# Shaping a minibinder against a plant repeat protein

The target is the pentacotripeptide-repeat region of a PRORP domain-containing protein from flowering plants (Mesangiospermae). The binding site lies mostly on helices, with an oily, aromatic patch flanked by arginines.

Target sequence: MKVCVKLRRYVAVESLFSWFRESGGSPTVVMYTTVIHNRCRDGRHREALALAWEMEQNTSCLLDLPAYRVLVKLCVALHDPERGLRYLARMKEAGFVPTSDMYGELSEATQQRGGWPSAGS

Starting minibinder, 86 residues long: MSKEEKRKIKKEFLKEIRKIMEKLYEIWWEIEEEKAAIKQLLEVVEGDEEEKEKVKKIKEKIEKKEEALYAAAEILLELIKKFENQ

The structures and outcomes described here are all computed predictions, and none comes from a measurement.

The binder begins with two helices against the site. Helix 1 runs from target Trp19 and Phe20 toward His37 and Arg41, while helix 2 passes target Arg8, Arg9, Leu16 and Trp19. Each variant is made from the best design so far and compared with it.

## 1. L76K

Binder Leu76, on helix 2, rests against target Leu16. Swapping in lysine leaves the predicted grip about the same, so leucine stays. Lys76 finds no lasting partner, while binder Lys10 settles against target Ser23. The leucine contact appears dispensable.

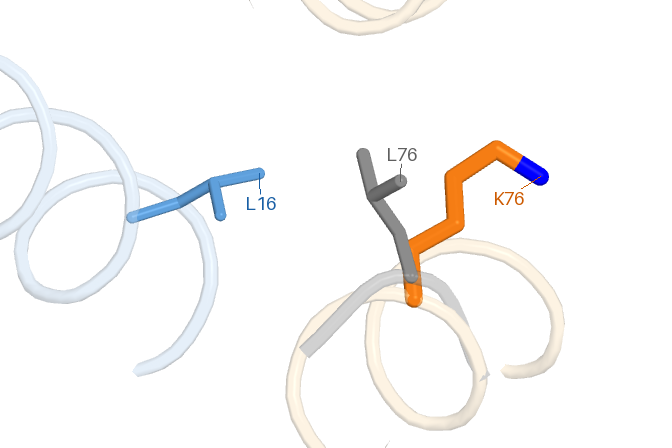
L76K beside target Leu16, with the old side chain gray, the new one orange and target residues blue. Throughout, dashed lines are the polar contacts of just the one model drawn; a bond that most other predictions lack is treated as absent in the text.

## 2. K10H

On helix 1, binder Lys10 only grazes target Ser23. After K10H, the binder is expected to hold on about as tightly as before, and the change is dropped. His10 makes no steady contact, and there was probably little to lose here.

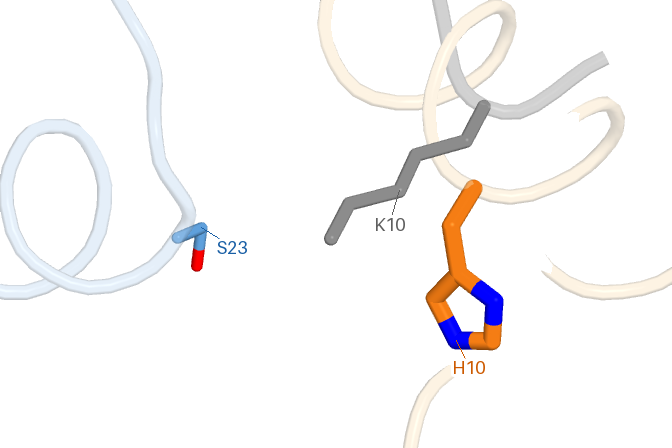
K10H beside target Ser23.

## 3. E66Y/L76D

On helix 2, binder Glu66 forms a salt bridge with target Arg9, and Leu76 leans on target Leu16. The predicted interface with E66Y/L76D is worse, so neither change is kept.

Tyr66 merely brushes Arg9, while Asp76 still lies against Leu16. Losing a charge pair could hurt, as could pressing an acid against an oily side chain, and this variant cannot separate the two.

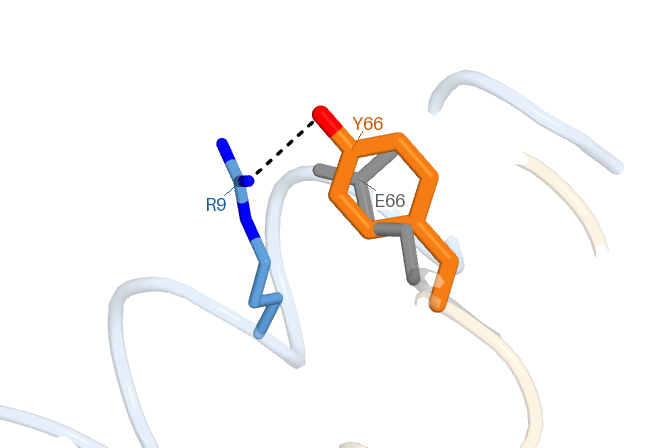
E66Y beside target Arg9.

## 4. E32L

Binder Glu32, on helix 1, pairs its charge with target Arg41. Introducing leucine leaves the modelled grip essentially unchanged, and glutamate stays.

Leu32 lies against target His37 instead. Binder Trp29 gains target Val30, while Leu14 and Met21 lose target Phe20 and Met31, respectively. The gains may roughly offset the losses.

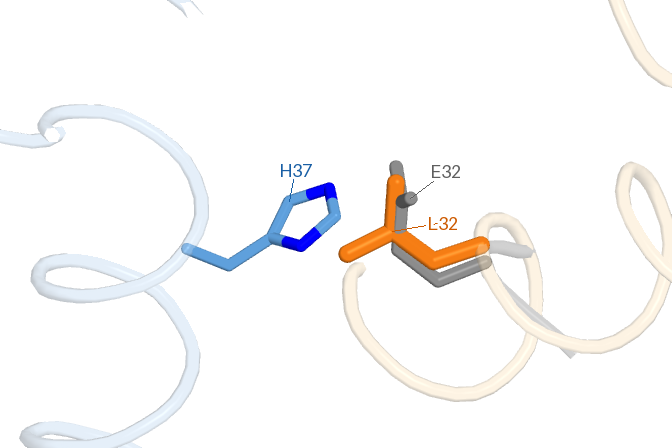
E32L beside target His37, with the old binder laid onto the new pose.

## 5. E67D/L79V

Binder Glu67 and Leu79, both on helix 2, have no steady contact with the target. After E67D/L79V, the binder is predicted to hold on more tightly, and this becomes the best design so far.

Asp67 just reaches target Val5, Val79 stays out of contact, and binder Lys10 now meets target Ser23. These small shifts do not explain the gain, and neither change can be credited alone.

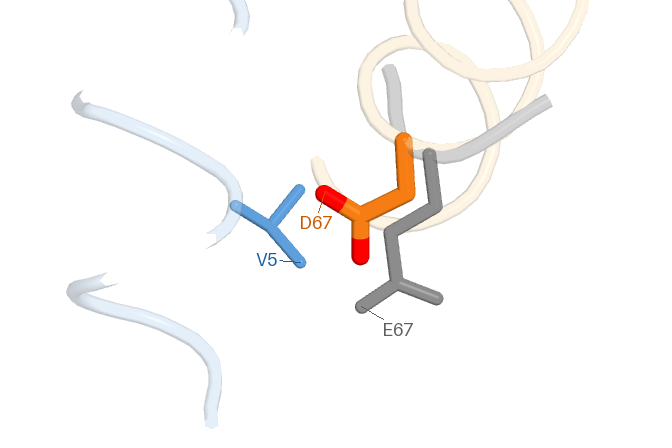
E67D beside target Val5.

## 6. L14M/L76N

Binder Leu14, on helix 1, touches target Trp19, Phe20 and Ser23, while Leu76 touches target Leu16. With L14M/L76N, the computed interface is about equal to that of the best design so far, and the pair is set aside.

Met14 keeps the same partners, as a similarly oily residue might. Asn76 only skims Leu16, again suggesting a minor contact. Among other shifts, binder Asp67 gains a salt bridge to target Arg9.

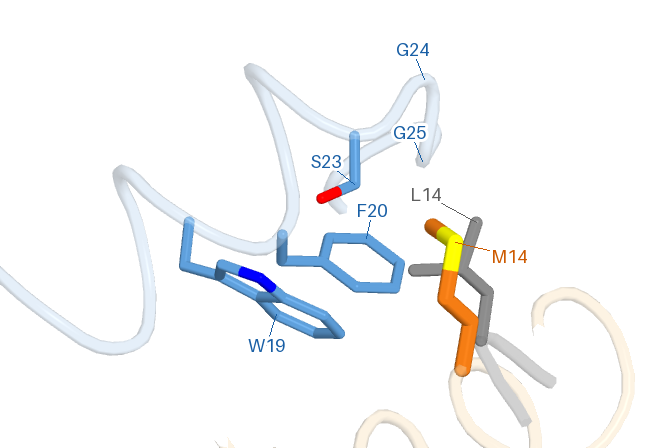
L14M among target Trp19, Phe20 and Ser23.

## 7. R18L/K35R

On helix 1, binder Arg18 lies against target Phe20 and Met31 and hydrogen-bonds to the backbone of target Ser26. Binder Lys35 sits near another positive charge, target Arg9. Adding R18L/K35R loosens the predicted grip, so both are discarded.

Leu18 retains only Phe20, and its side chain cannot hydrogen-bond. Arg35 also faces a positive charge, now target Arg41. The lost bond, reduced packing or repulsion could each contribute.

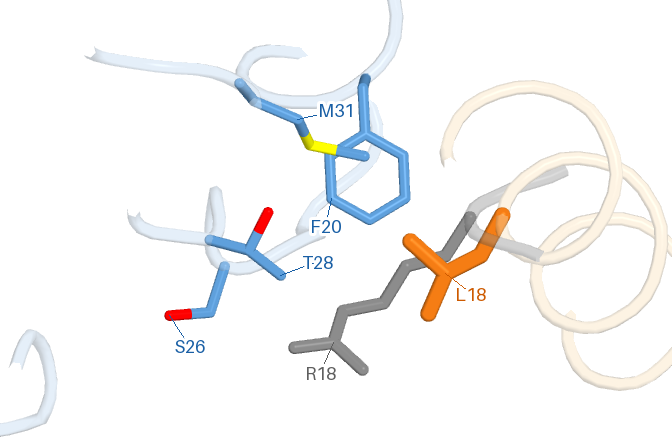
R18L among target Phe20, Ser26, Thr28 and Met31.

## 8. E66L/I80E

On helix 2, binder Glu66 bridges to target Arg9 and Ile80 rests on target Trp19. After E66L/I80E, the binder is predicted to hold on far more loosely, and the pair is rejected.

No reliable bound arrangement emerges, so new contacts cannot be read. Plausibly both changes mismatch their surroundings, putting a hydrocarbon beside a charge and a charge against an aromatic ring.

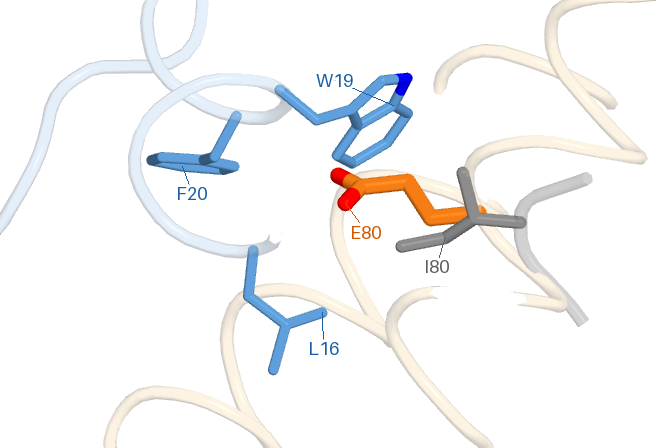
I80E near target Leu16, Trp19 and Phe20, with the variant laid onto the earlier design's pose.

## 9. F13V/Y70R

Binder Phe13, on helix 1, touches target Trp19, and Tyr70, on helix 2, lies along target Arg9. The modelled interface with F13V/Y70R is worse, so both rings stay.

The shorter Val13 loses Trp19. Arg70 still contacts Arg9, bringing like charges together. Either could explain the decline, which occurs despite a new salt bridge from binder Asp67 to Arg9.

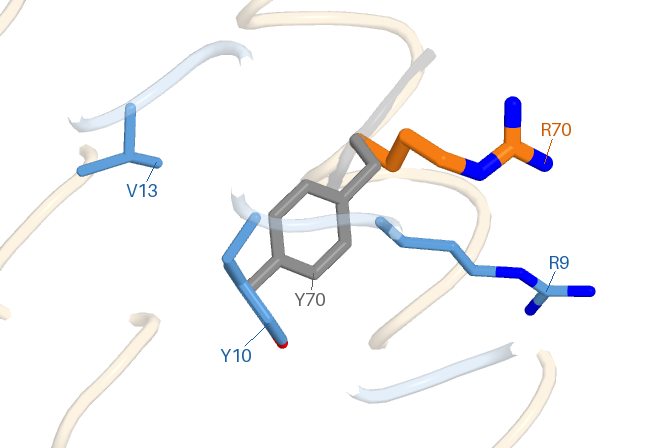
Y70R beside target Arg9, Tyr10 and Val13.

## 10. L14R

Binder Leu14 nestles against target Trp19, Phe20 and Ser23. Grafting arginine into this position greatly improves the predicted grip, and L14R is carried forward.

Arg14 keeps only Trp19, but its neighbors rearrange. Binder Arg18 gains Trp19 and trades its hydrogen bond to target Ser26 for bonds to the backbone and side chain of Ser23. Binder Lys10 and Phe13 lose their contacts. Since methionine at 14 brought no gain in its paired variant, the benefit may come from this reorganized polar edge.

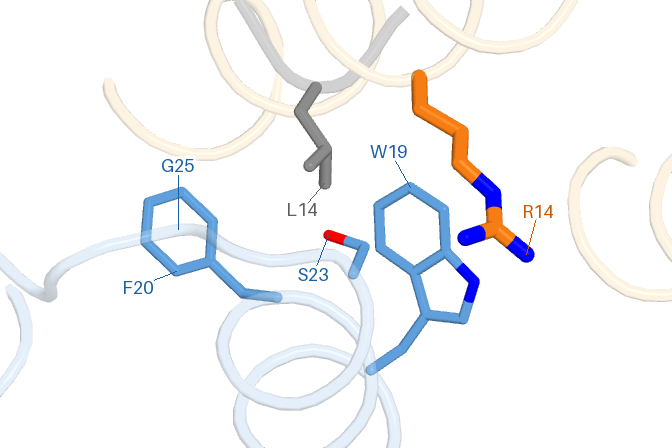
L14R among target Trp19, Phe20, Ser23 and Gly25.

## 11. L77R

Binder Leu77, on helix 2, fits against target Ser15 and Leu16. After L77R, the expected hold is far looser, and leucine is retained.

Arg77 touches target Ala12 and Leu16 and hydrogen-bonds to Ser15, but binder Arg18 loses target Trp19 and its bonds to Ser23. A long, charged side chain probably fits poorly here and disturbs the surrounding interface.

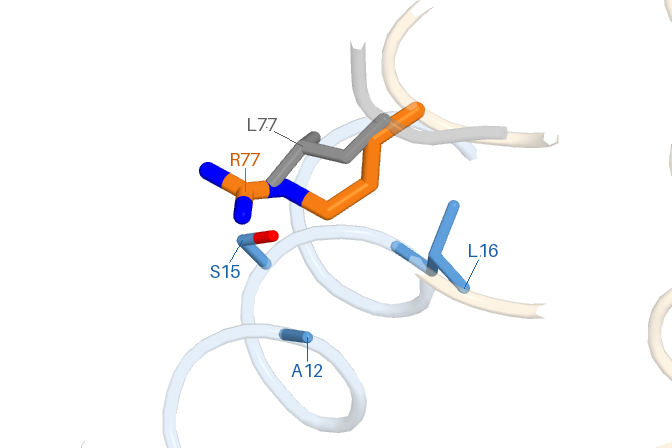
L77R beside target Ala12, Ser15 and Leu16.

## 12. L77M

The same binder leucine, against target Ser15 and Leu16, now becomes methionine. The predicted interface is far worse than that of the best design so far, and the change is dropped.

Met77 keeps both partners, so the contacts do not explain the loss. Taken with L77R, it suggests that leucine's branched shape matters as well as its oiliness.

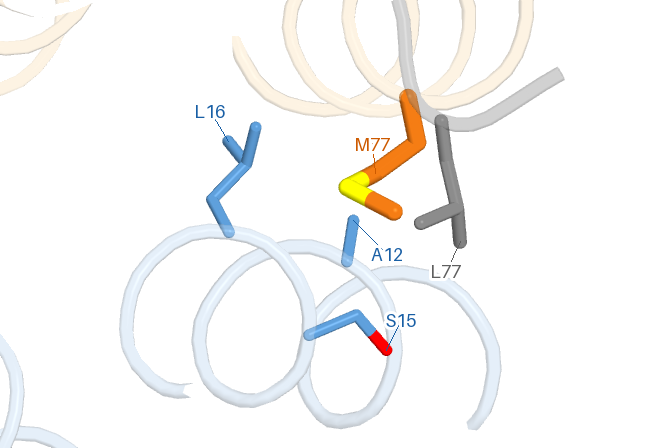
L77M beside target Ala12, Ser15 and Leu16.

## 13. M21I

Binder Met21, on helix 1, sits among target Leu16, Trp19 and Phe20. Putting isoleucine here tightens the modelled grip, and M21I joins the best design so far.

Ile21 keeps those partners, while binder Tyr25 gains target Val35 and binder Trp28 gains target Leu16. A more compact, less flexible side chain may let the helix seat more snugly.

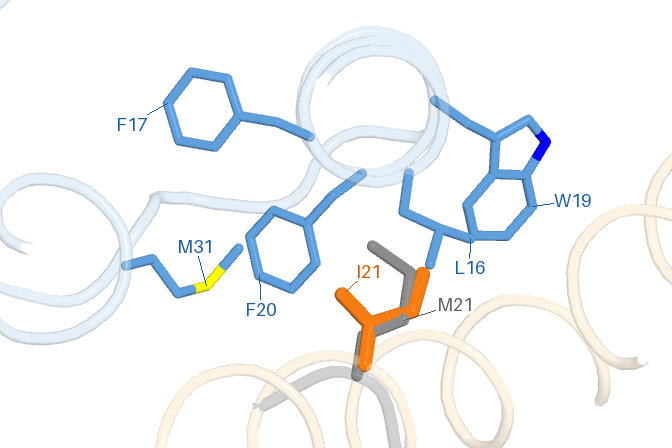
M21I among target Leu16, Phe17, Trp19, Phe20 and Met31.

## 14. W28E/W29Y

On helix 1, binder Trp28 covers target Val13 and Leu16, and Trp29 spans target Thr33, Thr34, His37, Pro66 and Val70. After W28E/W29Y, the binder is predicted to hold on more loosely, so the tryptophans stay.

Glu28 touches Thr34, and Tyr29 reaches only target Val30 and Pro66. Binder Tyr25 and Glu32 also lose hydrogen bonds to target Phe17 and His37, respectively. The large rings likely supply coverage and help position their neighbors, though their separate shares are unknown.

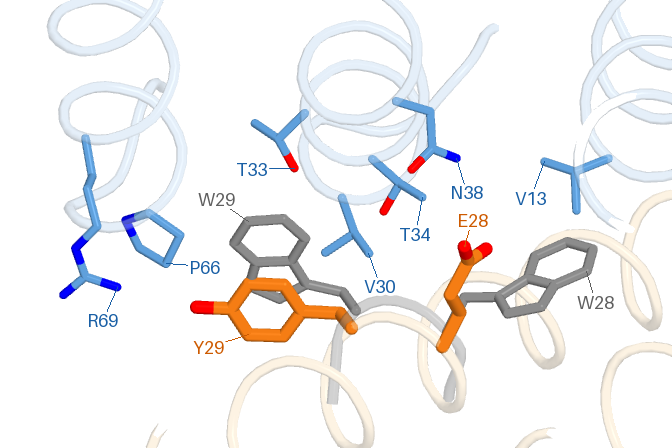
W28E/W29Y near target Val13, Val30, Thr33, Thr34 and Pro66.

## 15. E26D

Binder Glu26, on helix 1, lightly brushes target Val30. The computed interface with E26D is about as good as before, and glutamate stays. Asp26 keeps the charge and the glancing contact, which probably explains the tie.

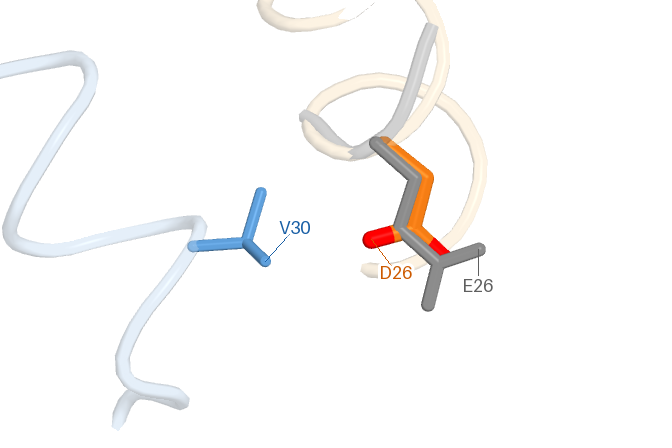
E26D beside target Val30.

## 16. Q40H/E74D

Binder Gln40, on helix 1, grazes target Asp101, and Glu74, on helix 2, forms a salt bridge with target Arg8. Adding Q40H/E74D leaves the predicted grip much the same, and neither is adopted.

His40 has no lasting contact, Asp74 preserves the bridge, and binder Glu33 gains one to target Arg69. Either acid seems able to serve Arg8.

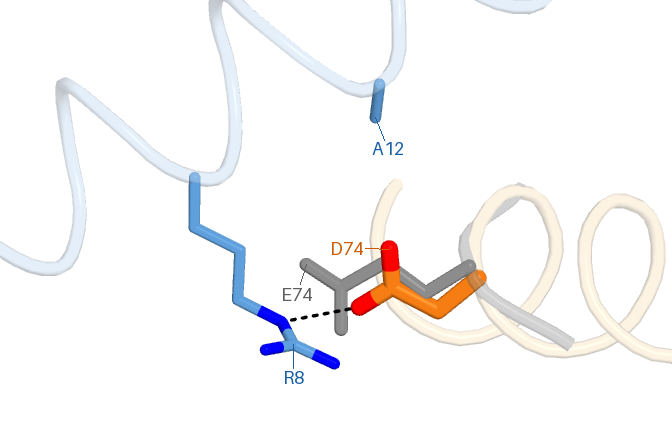
E74D beside target Arg8 and Ala12.

## 17. I21R

Binder Ile21 occupies the patch formed by target Leu16, Trp19 and Phe20. After I21R, the modelled hold is far weaker, and isoleucine stays. The binder can no longer be placed with confidence, most likely because burying a charge in this oily patch is costly.

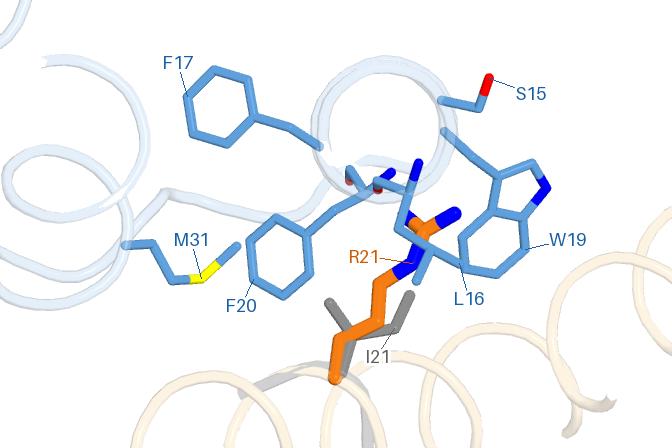
I21R near target Leu16, Trp19 and Phe20, with the variant laid onto the earlier design's pose.

## 18. F83V

Binder Phe83, near the end of helix 2, has no steady target contact. The predicted interface with F83V is about equal to that of the best design so far, so the change is not kept. Val83 finds no partner either, suggesting that this position lies outside the interface.

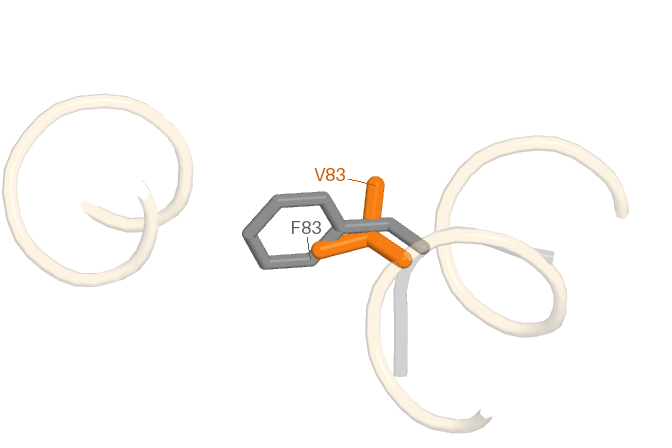
F83V, with no target residue close enough to be drawn.

## What this target wants from a binder

The overall best design carries L14R/M21I/E67D/L79V. It has a confidently modelled interface and is predicted to bind far better than the start.

Final sequence: MSKEEKRKIKKEFRKEIRKIIEKLYEIWWEIEEEKAAIKQLLEVVEGDEEEKEKVKKIKEKIEKKEDALYAAAEILLEVIKKFENQ

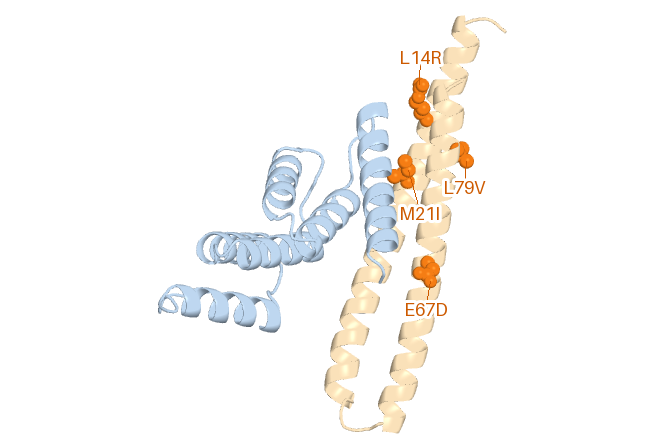
The final complex, with the target pale blue, the binder pale orange and side chains that differ from the start as orange spheres.

The predictions favor a closely fitted hydrophobic core over target Leu16, Trp19 and Phe20, supplied by binder Ile17, Ile21, Leu77 and Ile80. Shape seems to count, since isoleucine at 21 and leucine at 77 both outperform methionine. Large aromatics extend this surface: binder Tyr25 hydrogen-bonds to the target backbone at Val13 and Phe17, while binder Trp28, Trp29 and Tyr70 add packing.

At the rim, the predictions favor polar side chains. Binder Arg14 and Arg18 lie against target Trp19, with Arg18 bonding to target Ser23. Binder acids at 32, 67 and 74 pair with target Arg41, Arg9 and Arg8, respectively, although the first bridge is replaceable. Binder positions 10, 26, 40, 76 and 83 each tolerate at least one substitution.

The clearest things to avoid are arginine at binder positions 21 or 77 and methionine at 77. Paired changes also argue, less decisively, against an acid at 80, shrinking the interface aromatics, or giving up binder Arg18 or Glu66.